The target is peptidase inhibitor I78: MKRYSPFLALPLLAACATTAPEGEAMPPARDMGGPCDASGVQDHLGHRASAESGATLMRLTGATTLRWVPPRTAVTMDFRPDRLTVTYDDNYVIEQISCG

The starting antibody Fv, numbered sequentially along each chain, is: VH: QVQLVESGGGVVRPGRSLRLSCAASGFTISDYNNNWVRQAPGKGLEWVAYISSSLGSKYYRDSVKGRFTISRDDSKNTLYLQMNSLRTEDTAVYYCARNTPIYRNDDLGVYVMDVWGLGTTVTVSS VL: DIVMTQSPLSLSVTPGEPASISCRSSQSLYDSFFGNLLDWYLQKPGHSPQLLIYLASNRASGVPDRFSGSGSGTEYTLKISRVEAEDVGVYYCMQDSHLPYTFGQGTKLEIK

Predicted structure:
Amino acid sequence: MKRYSPFLALPLLAACATTAPEGEAMPPARDMGGPCDASGVQDHLGHRASAESGATLMRLTGATTLRWVPPRTAVTMDFRPDRLTVTYDDNYVIEQISCG
Amino acid sequence: QVQLVESGGGVVRPGRSLRLSCAASGFTISDYNNNWVRQAPGKGLEWVAYISSSLGSKYYRDSVKGRFTISRDDSKNTLYLQMNSLRTEDTAVYYCARNTPIYRNDDLGVYVMDVWGLGTTVTVSS
Amino acid sequence: DIVMTQSPLSLSVTPGEPASISCRSSQSLYDSFFGNLLDWYLQKPGHSPQLLIYLASNRASGVPDRFSGSGSGTEYTLKISRVEAEDVGVYYCMQDSHLPYTFGQGTKLEIK
Repeated sequence: MKRYSPFLALPLLAACATTAPEGEAMPPARDMGGPCDASGVQDHLGHRASAESGATLMRLTGATTLRWVPPRTAVTMDFRPDRLTVTYDDNYVIEQISCG
Repeated sequence: QVQLVESGGGVVRPGRSLRLSCAASGFTISDYNNNWVRQAPGKGLEWVAYISSSLGSKYYRDSVKGRFTISRDDSKNTLYLQMNSLRTEDTAVYYCARNTPIYRNDDLGVYVMDVWGLGTTVTVSS
Repeated sequence: DIVMTQSPLSLSVTPGEPASISCRSSQSLYDSFFGNLLDWYLQKPGHSPQLLIYLASNRASGVPDRFSGSGSGTEYTLKISRVEAEDVGVYYCMQDSHLPYTFGQGTKLEIK
């Protein structure tokens, strides 16, 4: 048997409604067009990485894209202002929550 | 073959400090997530603290946060629990426990506390 | 914190008869990927805890098949089909859905 974290690919379920807002009619004026802000969710460190916790964190941070980072996994060096990056350990304990 | 052995327990007065040790053999302590779990006399099990293998992140139950510190020394293959400002309600047998992977048919692993030490007794009394 | 509640807290069973222990959680332990994040432990007298069941229904290595676990969401059951003298001890359920890990109060099983 071997230790193993196969989640590099699995949590790539970007929440994805392919909802296109339509119309060039005036879109609603919403604050939610701004960047992801993770400053208010650091009390979620220690919670379990899951589809439910990911959805909650995206809602609370305003992110539209979620990147899960399994243990011992490199991530791209790009910055995306709408992306939430959540790192977890082998027990699925969330260890870092950041935007980018 | 894999083994955890706790030590450092004793009898102390409230407000004092103790450091518990948990020596690992048969595996490398830093390769696994590790826990302290305690059991007051005649009572049930209570999780105390956790340290991750990946980033060394530390988590505590609320009642010990700020007073206890989990740590490890990789050169000694040993997990520690520094217990400051001890209270009578901290009286317990303290176990260390390793999260061990259990692999399912599809290679997906789950990690459970499967390797436990024998425990060390801490008594906090006036 | 997720509160885990066991019942009964004490059981006295005639050898060869079945036993059943229930555990409730204050919130669902179900994960769509892993299933139900609940484990059962046995602490025999004078020993440290040992894992019996993980993910609600999977027996740990070396655990006899008279032990079985079931349940989902917030309600779980450990069953022993025929209790033997070696089964004496305190049984704990534990959630490992997220930290802090929390245990039920324990169920002491004794032989009549």

All structures and binding effects described here are computed predictions; none has been measured.

## Step 1: VH S52→L

VH S52→L swaps a small polar side chain in CDR-H2 for a larger hydrophobic one. The starting design cannot be placed reliably on the target, so the serine's partners are unknown. The variant is predicted to bind more loosely than the start, which remains the incumbent, the best design so far. Its placement is also uncertain, leaving no contacts to explain the drop.

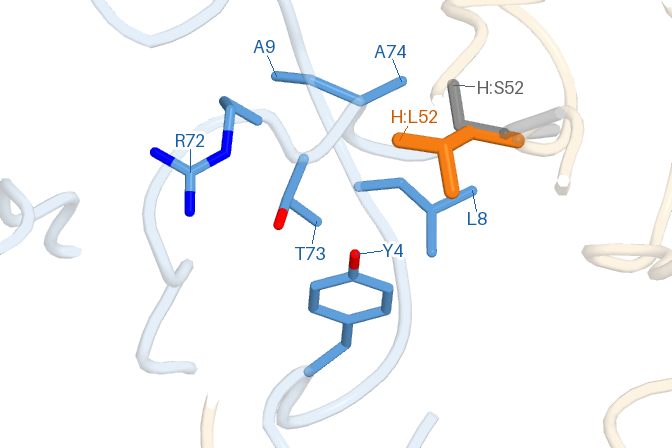
VH S52→L near target Y4, L8 and R72, with the old binder laid onto the new pose; the old side chain is gray, the new one orange and target residues blue. Throughout, dashed lines are the polar contacts of just the one model drawn; the discussion ignores those that don't recur across predictions.

## Step 2: VH S52→R

VH S52→R replaces the same serine, its contacts still unknown, with a long, positively charged side chain. Predicted binding is down against the incumbent, and serine stays. Again no dependable binding geometry emerges, so the cause is unclear.

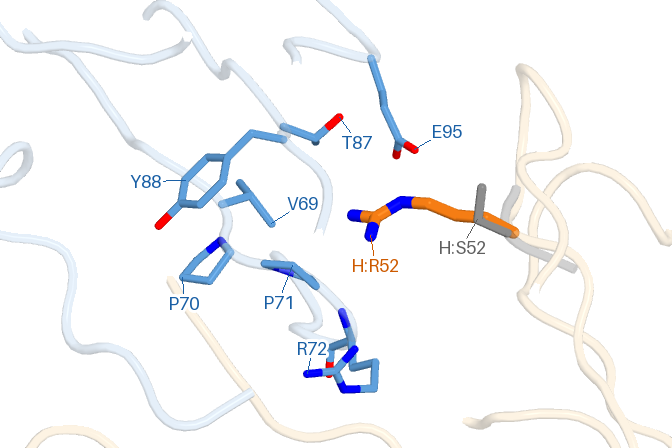
VH S52→R near target P71, R72 and E95, with the old binder laid onto the new pose.

## Step 3: VL H98→N

VL H98→N trades a CDR-L3 histidine, whose partners cannot be assigned, for a smaller amide. In this variant, the modelled bond with the target is far stronger than in the incumbent, and the mutation is kept.

The complex now has a credible pose, in which VL N98 rests against target H47 and hydrogen-bonds to the backbone of target R48. The compact amide likely meets this loop's backbone in a way the histidine ring cannot.

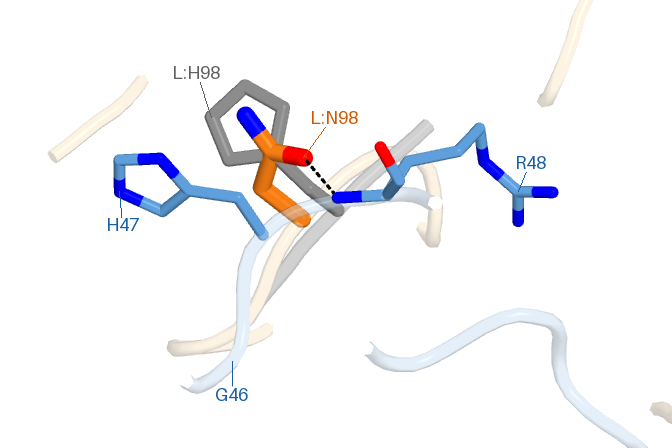
VL H98→N beside target G46, H47 and R48.

## Step 4: VH L108→I and VH G109→R

VH L108→I and VH G109→R alter adjacent CDR-H3 positions. The leucine only grazes target Y92, and the glycine has no lasting contact. The variant gains predicted affinity and becomes the incumbent.

VH I108 makes no stable contact, while VH R109 lies near target R72, a pairing of like charges that does not explain a gain. Around target N91, hydrogen bonds from VH Y50 and VL Y101 disappear, along with the packing from VH Y50, and a backbone hydrogen bond from VH Y111 forms. The benefit may come from this rearrangement, but neither mutation can be credited alone.

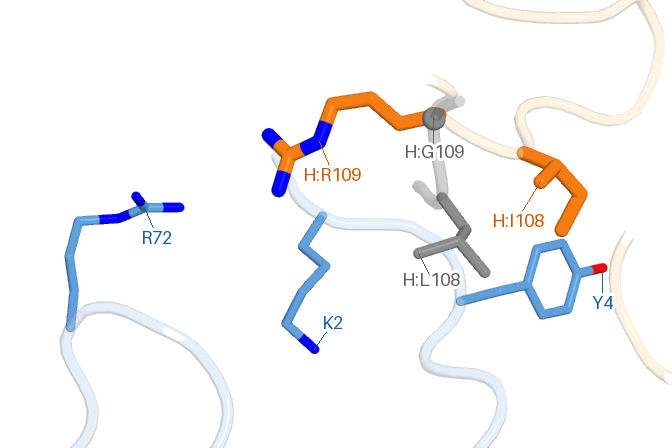
VH L108→I and VH G109→R near target K2, Y4 and R72, with the old binder laid onto the new pose.

## Step 5: VH N99→D

VH N99→D puts a negative charge on a CDR-H3 residue that lies against target N91. This is predicted to make the antibody bind far worse, so asparagine stays.

VH D99 keeps the contact and even adds a hydrogen bond to target N91, but VH Y111 exchanges its backbone hydrogen bond to that residue for packing. That loss, or the cost of placing an acid near target D89 and D90, may outweigh the new bond.

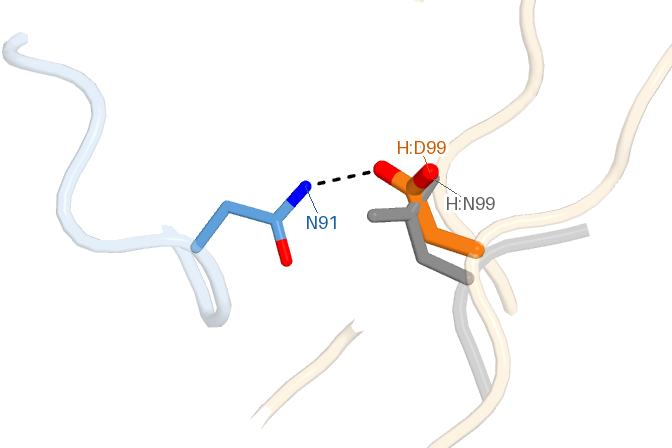
VH N99→D beside target N91.

## Step 6: VH D107→G and VL F33→Y

VH D107→G removes a CDR-H3 acid that brushes target R3, while VL F33→Y adds a hydroxyl to a CDR-L1 ring resting on target Y4 and P6. Binding is expected to be about the same as the incumbent's, and neither mutation is carried forward.

VH G107 has no persistent partner, and VL Y33 only skims target Y92. The contacts with the target's N-terminal stretch seem dispensable, although the two mutations could be offsetting each other.

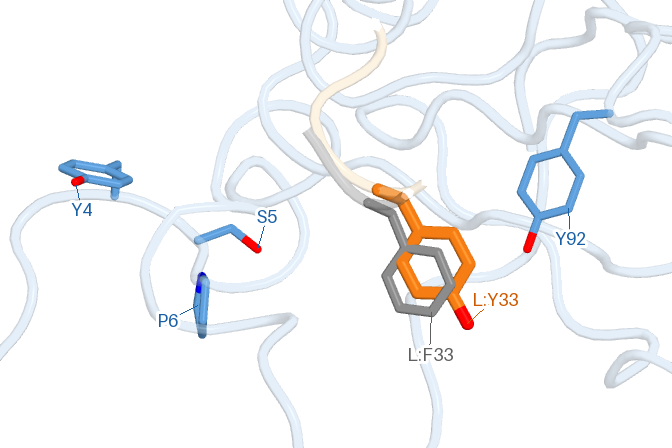
VL F33→Y with target Y4, S5, P6 and Y92.

## Step 7: VH N33→T and VH D106→F

VH N33→T changes a CDR-H1 residue that hydrogen-bonds to target N91, and VH D106→F changes a CDR-H3 residue with no regular partner. Computed binding is sharply down against the incumbent, and both are dropped.

VH T33 makes only glancing contact with target D90 and N91, and VH F106 finds no stable partner. The pose shifts: despite new contacts from VH Y50 and VH S53, target N91 loses its links to VH N99 and VH Y111, and VH L55 leaves target Q96. Threonine may be too short to replace the amide, though the phenylalanine could share the blame.

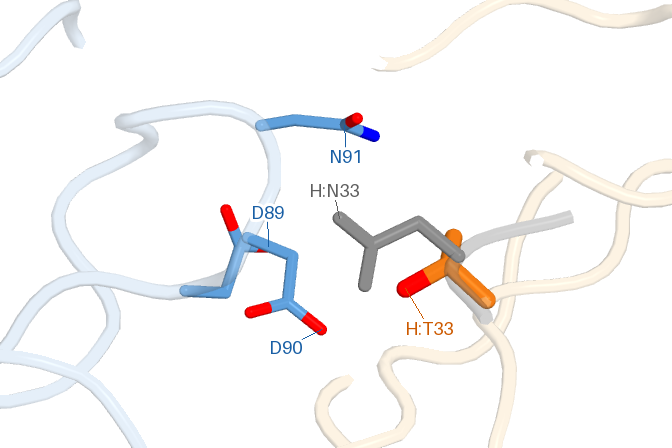
VH N33→T beside target D89, D90 and N91.

## Step 8: VH S52→K

VH S52→K returns to the CDR-H2 serine, which in the incumbent sits against target D89 and hydrogen-bonds to target E95. The variant is expected to lose a great deal of affinity and is set aside.

It has no reliable pose. Lysine might seem a good match for two acids, but leucine and arginine also do worse here, albeit in the starting design. All three are larger than serine, suggesting that space matters more than charge.

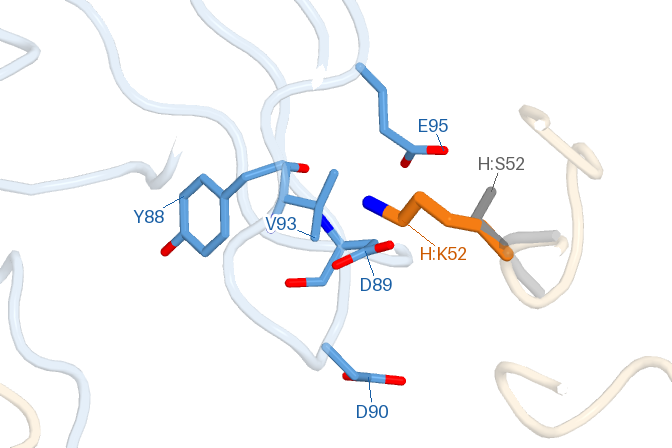
VH S52→K near target D89, V93 and E95, with the variant laid onto the earlier design's pose.

## Step 9: VH Y50→V

VH Y50→V removes a CDR-H2 tyrosine that hydrogen-bonds to target D89 and leans on target V93. The mutation makes modelled binding far worse, and tyrosine is retained.

The variant cannot be positioned with confidence. Valine has neither the ring's reach nor its hydroxyl, so it presumably gives up both interactions at once.

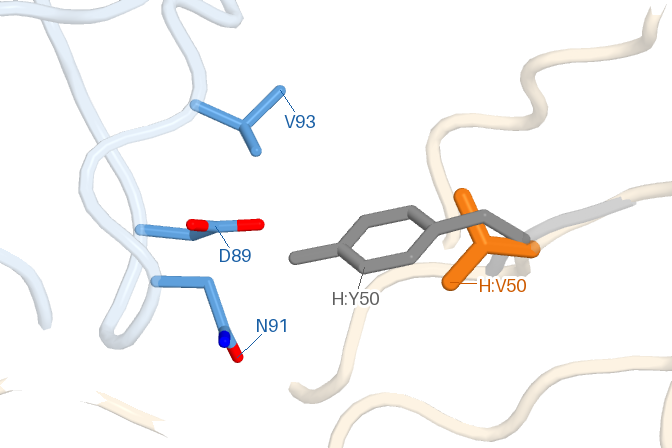
VH Y50→V near target D89, N91 and V93, with the variant laid onto the earlier design's pose.

## Step 10: VL S97→Y

VL S97→Y enlarges a CDR-L3 residue that scarcely reaches target R48. The variant is predicted to be a tighter binder than the incumbent and takes its place.

VL Y97 packs against target R48 and makes a backbone hydrogen bond with it. An aromatic ring offers a broad surface for arginine's long side chain and flat charged tip, which plausibly accounts for the gain.

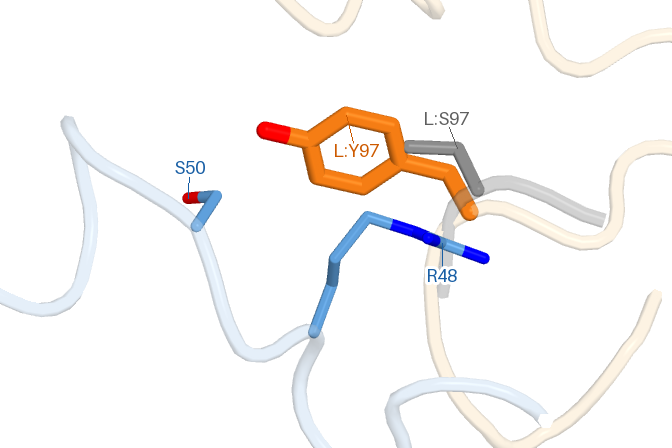
VL S97→Y beside target R48 and S50.

## Step 11: VH Y111→R

VH Y111→R replaces the CDR-H3 tyrosine that lies on target D90 and makes the backbone hydrogen bond to target N91. Predicted binding falls relative to the incumbent, which stands.

VH R111 touches both residues, but the hydrogen bond is gone. VL D31 now contacts target R48, and VH R109 is no longer close to target R72, yet these changes do not compensate. The ring may help hold the loop in position for the backbone bond.

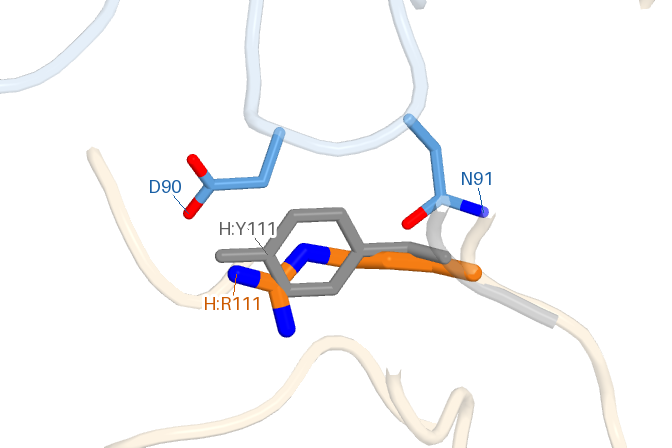
VH Y111→R beside target D90 and N91.

## Step 12: VL Y97→D

VL Y97→D puts an acid in place of the ring lying against target R48. In this variant, the computed bond with the target is weaker than in the incumbent, so tyrosine stays.

VL D97 keeps the backbone hydrogen bond and forms a salt bridge with target R48, but loses the packing. Charged groups pay to shed water when they pair, which may be why tyrosine's broad contact serves better than the salt bridge.

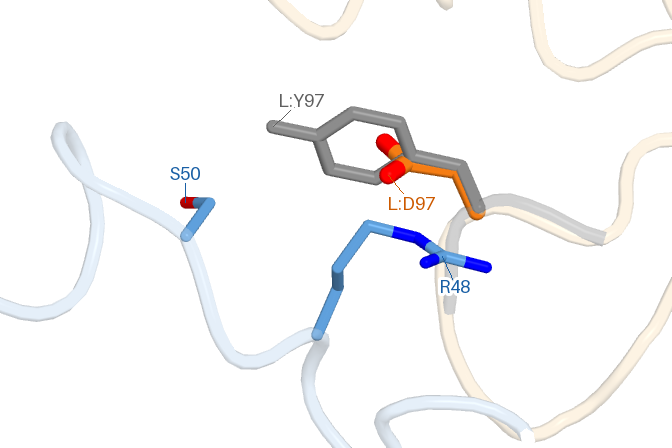
VL Y97→D beside target R48 and S50.

## Step 13: VH L55→S and VH Y59→W

VH L55→S and VH Y59→W both lie in CDR-H2. The leucine covers target E95 and Q96; the tyrosine contacts target G46 and V93 and hydrogen-bonds to the backbone of target I94. The variant suffers a large loss of predicted affinity and is discarded.

VH S55 hydrogen-bonds to target E95, while VH W59 spreads over target L45, G46, V93 and E95 without the bond to I94. Some contacts form elsewhere, but target E95 loses its hydrogen bond from VH S54 and packing from VH S57, and VH Y111 loses its backbone bond. A disturbed polar network is a likely cause, though the two mutations' shares cannot be separated.

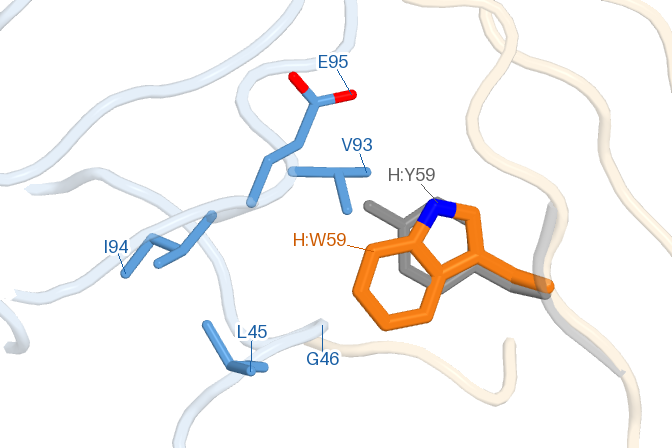
VH Y59→W near target L45, G46, V93, I94 and E95, with the old binder laid onto the new pose.

## Step 14: VH Y50→V

VH Y50→V is tried again, now with VL Y97 present; VH Y50 still engages target D89 and V93. The mutation is predicted to make the antibody bind far worse and is not kept.

This time a shifted pose emerges, with VH V50 making no lasting contact. VH N33 picks up a hydrogen bond to target D89, but the VH Y111 backbone bond and the VL Y97 packing are lost. VH Y50 thus appears to help orient both chains on the target.

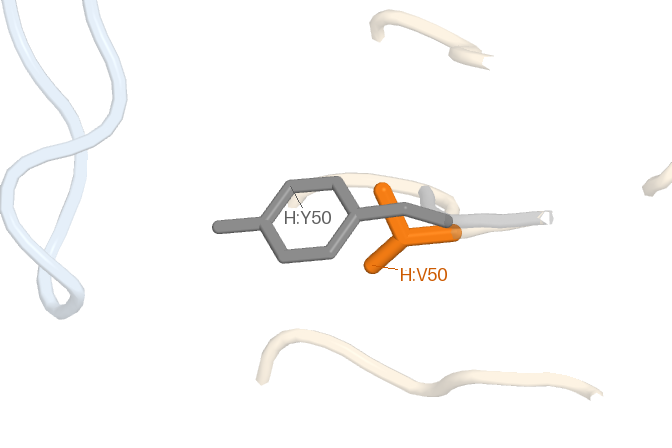
VH Y50→V, with the old binder laid onto the new pose and no target residue near enough to draw.

## Step 15: VL L37→F

VL L37→F introduces a ring where a CDR-L1 leucine meets target R48. Modelled binding is roughly on a par with the incumbent's, and leucine stays. VL F37 contacts the same arginine, suggesting that either hydrophobic side chain supplies enough surface.

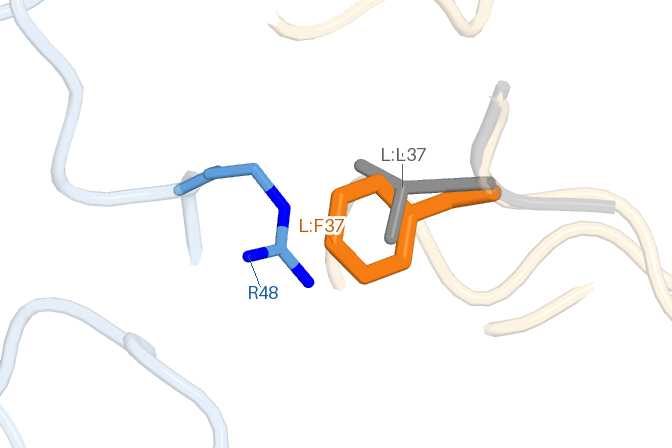
VL L37→F beside target R48, with the old binder laid onto the new pose.

## The best design and what the target favors

The best design carries VH L108→I, VH G109→R, VL S97→Y and VL H98→N. It has a confidently modelled interface and is predicted to bind far better than the start.

Its sequence is: VH: QVQLVESGGGVVRPGRSLRLSCAASGFTISDYNNNWVRQAPGKGLEWVAYISSSLGSKYYRDSVKGRFTISRDDSKNTLYLQMNSLRTEDTAVYYCARNTPIYRNDDIRVYVMDVWGLGTTVTVSS VL: DIVMTQSPLSLSVTPGEPASISCRSSQSLYDSFFGNLLDWYLQKPGHSPQLLIYLASNRASGVPDRFSGSGSGTEYTLKISRVEAEDVGVYYCMQDYNLPYTFGQGTKLEIK

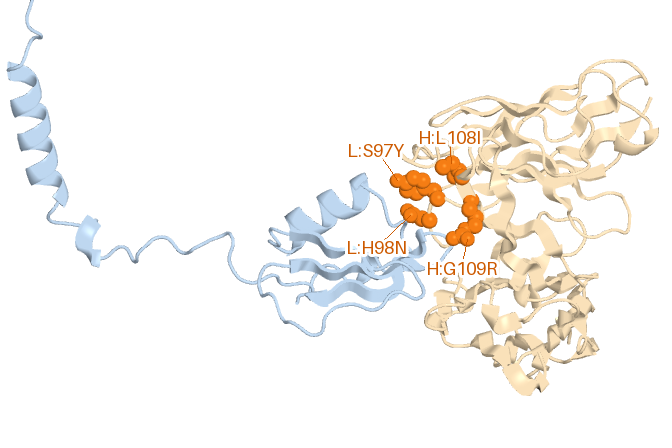
The whole final complex, with the target pale blue, the binder pale orange and side chains that differ from the start as orange spheres.

Along target G46 to R48, the predictions favor a compact amide at VL 98 and an aromatic ring at VL 97, with leucine or phenylalanine at VL 37. Backbone hydrogen bonds from VL D96 and VL L99 complete this patch.

Along target D89 to Q96, they favor neutral amides at VH 33 and VH 99 facing target N91, and tyrosines at VH 50, 59 and 111 that combine packing with hydrogen bonding. Small serines at VH 52, 54 and 57 bond to target E95, while VH L55 and VL F34 add hydrophobic contact. Support for VH 33, 55 and 59 comes from paired mutations, and for VH 54, VH 57 and VL 34 from contacts alone.

The predictions argue against enlarging VH 52, shrinking VH 50 or disturbing the backbone bond between VH Y111 and target N91. They also discourage choosing a charged residue merely because an opposite charge lies nearby: at VH 52, VH 111 and VL 97, a well-fitting neutral side chain fares better.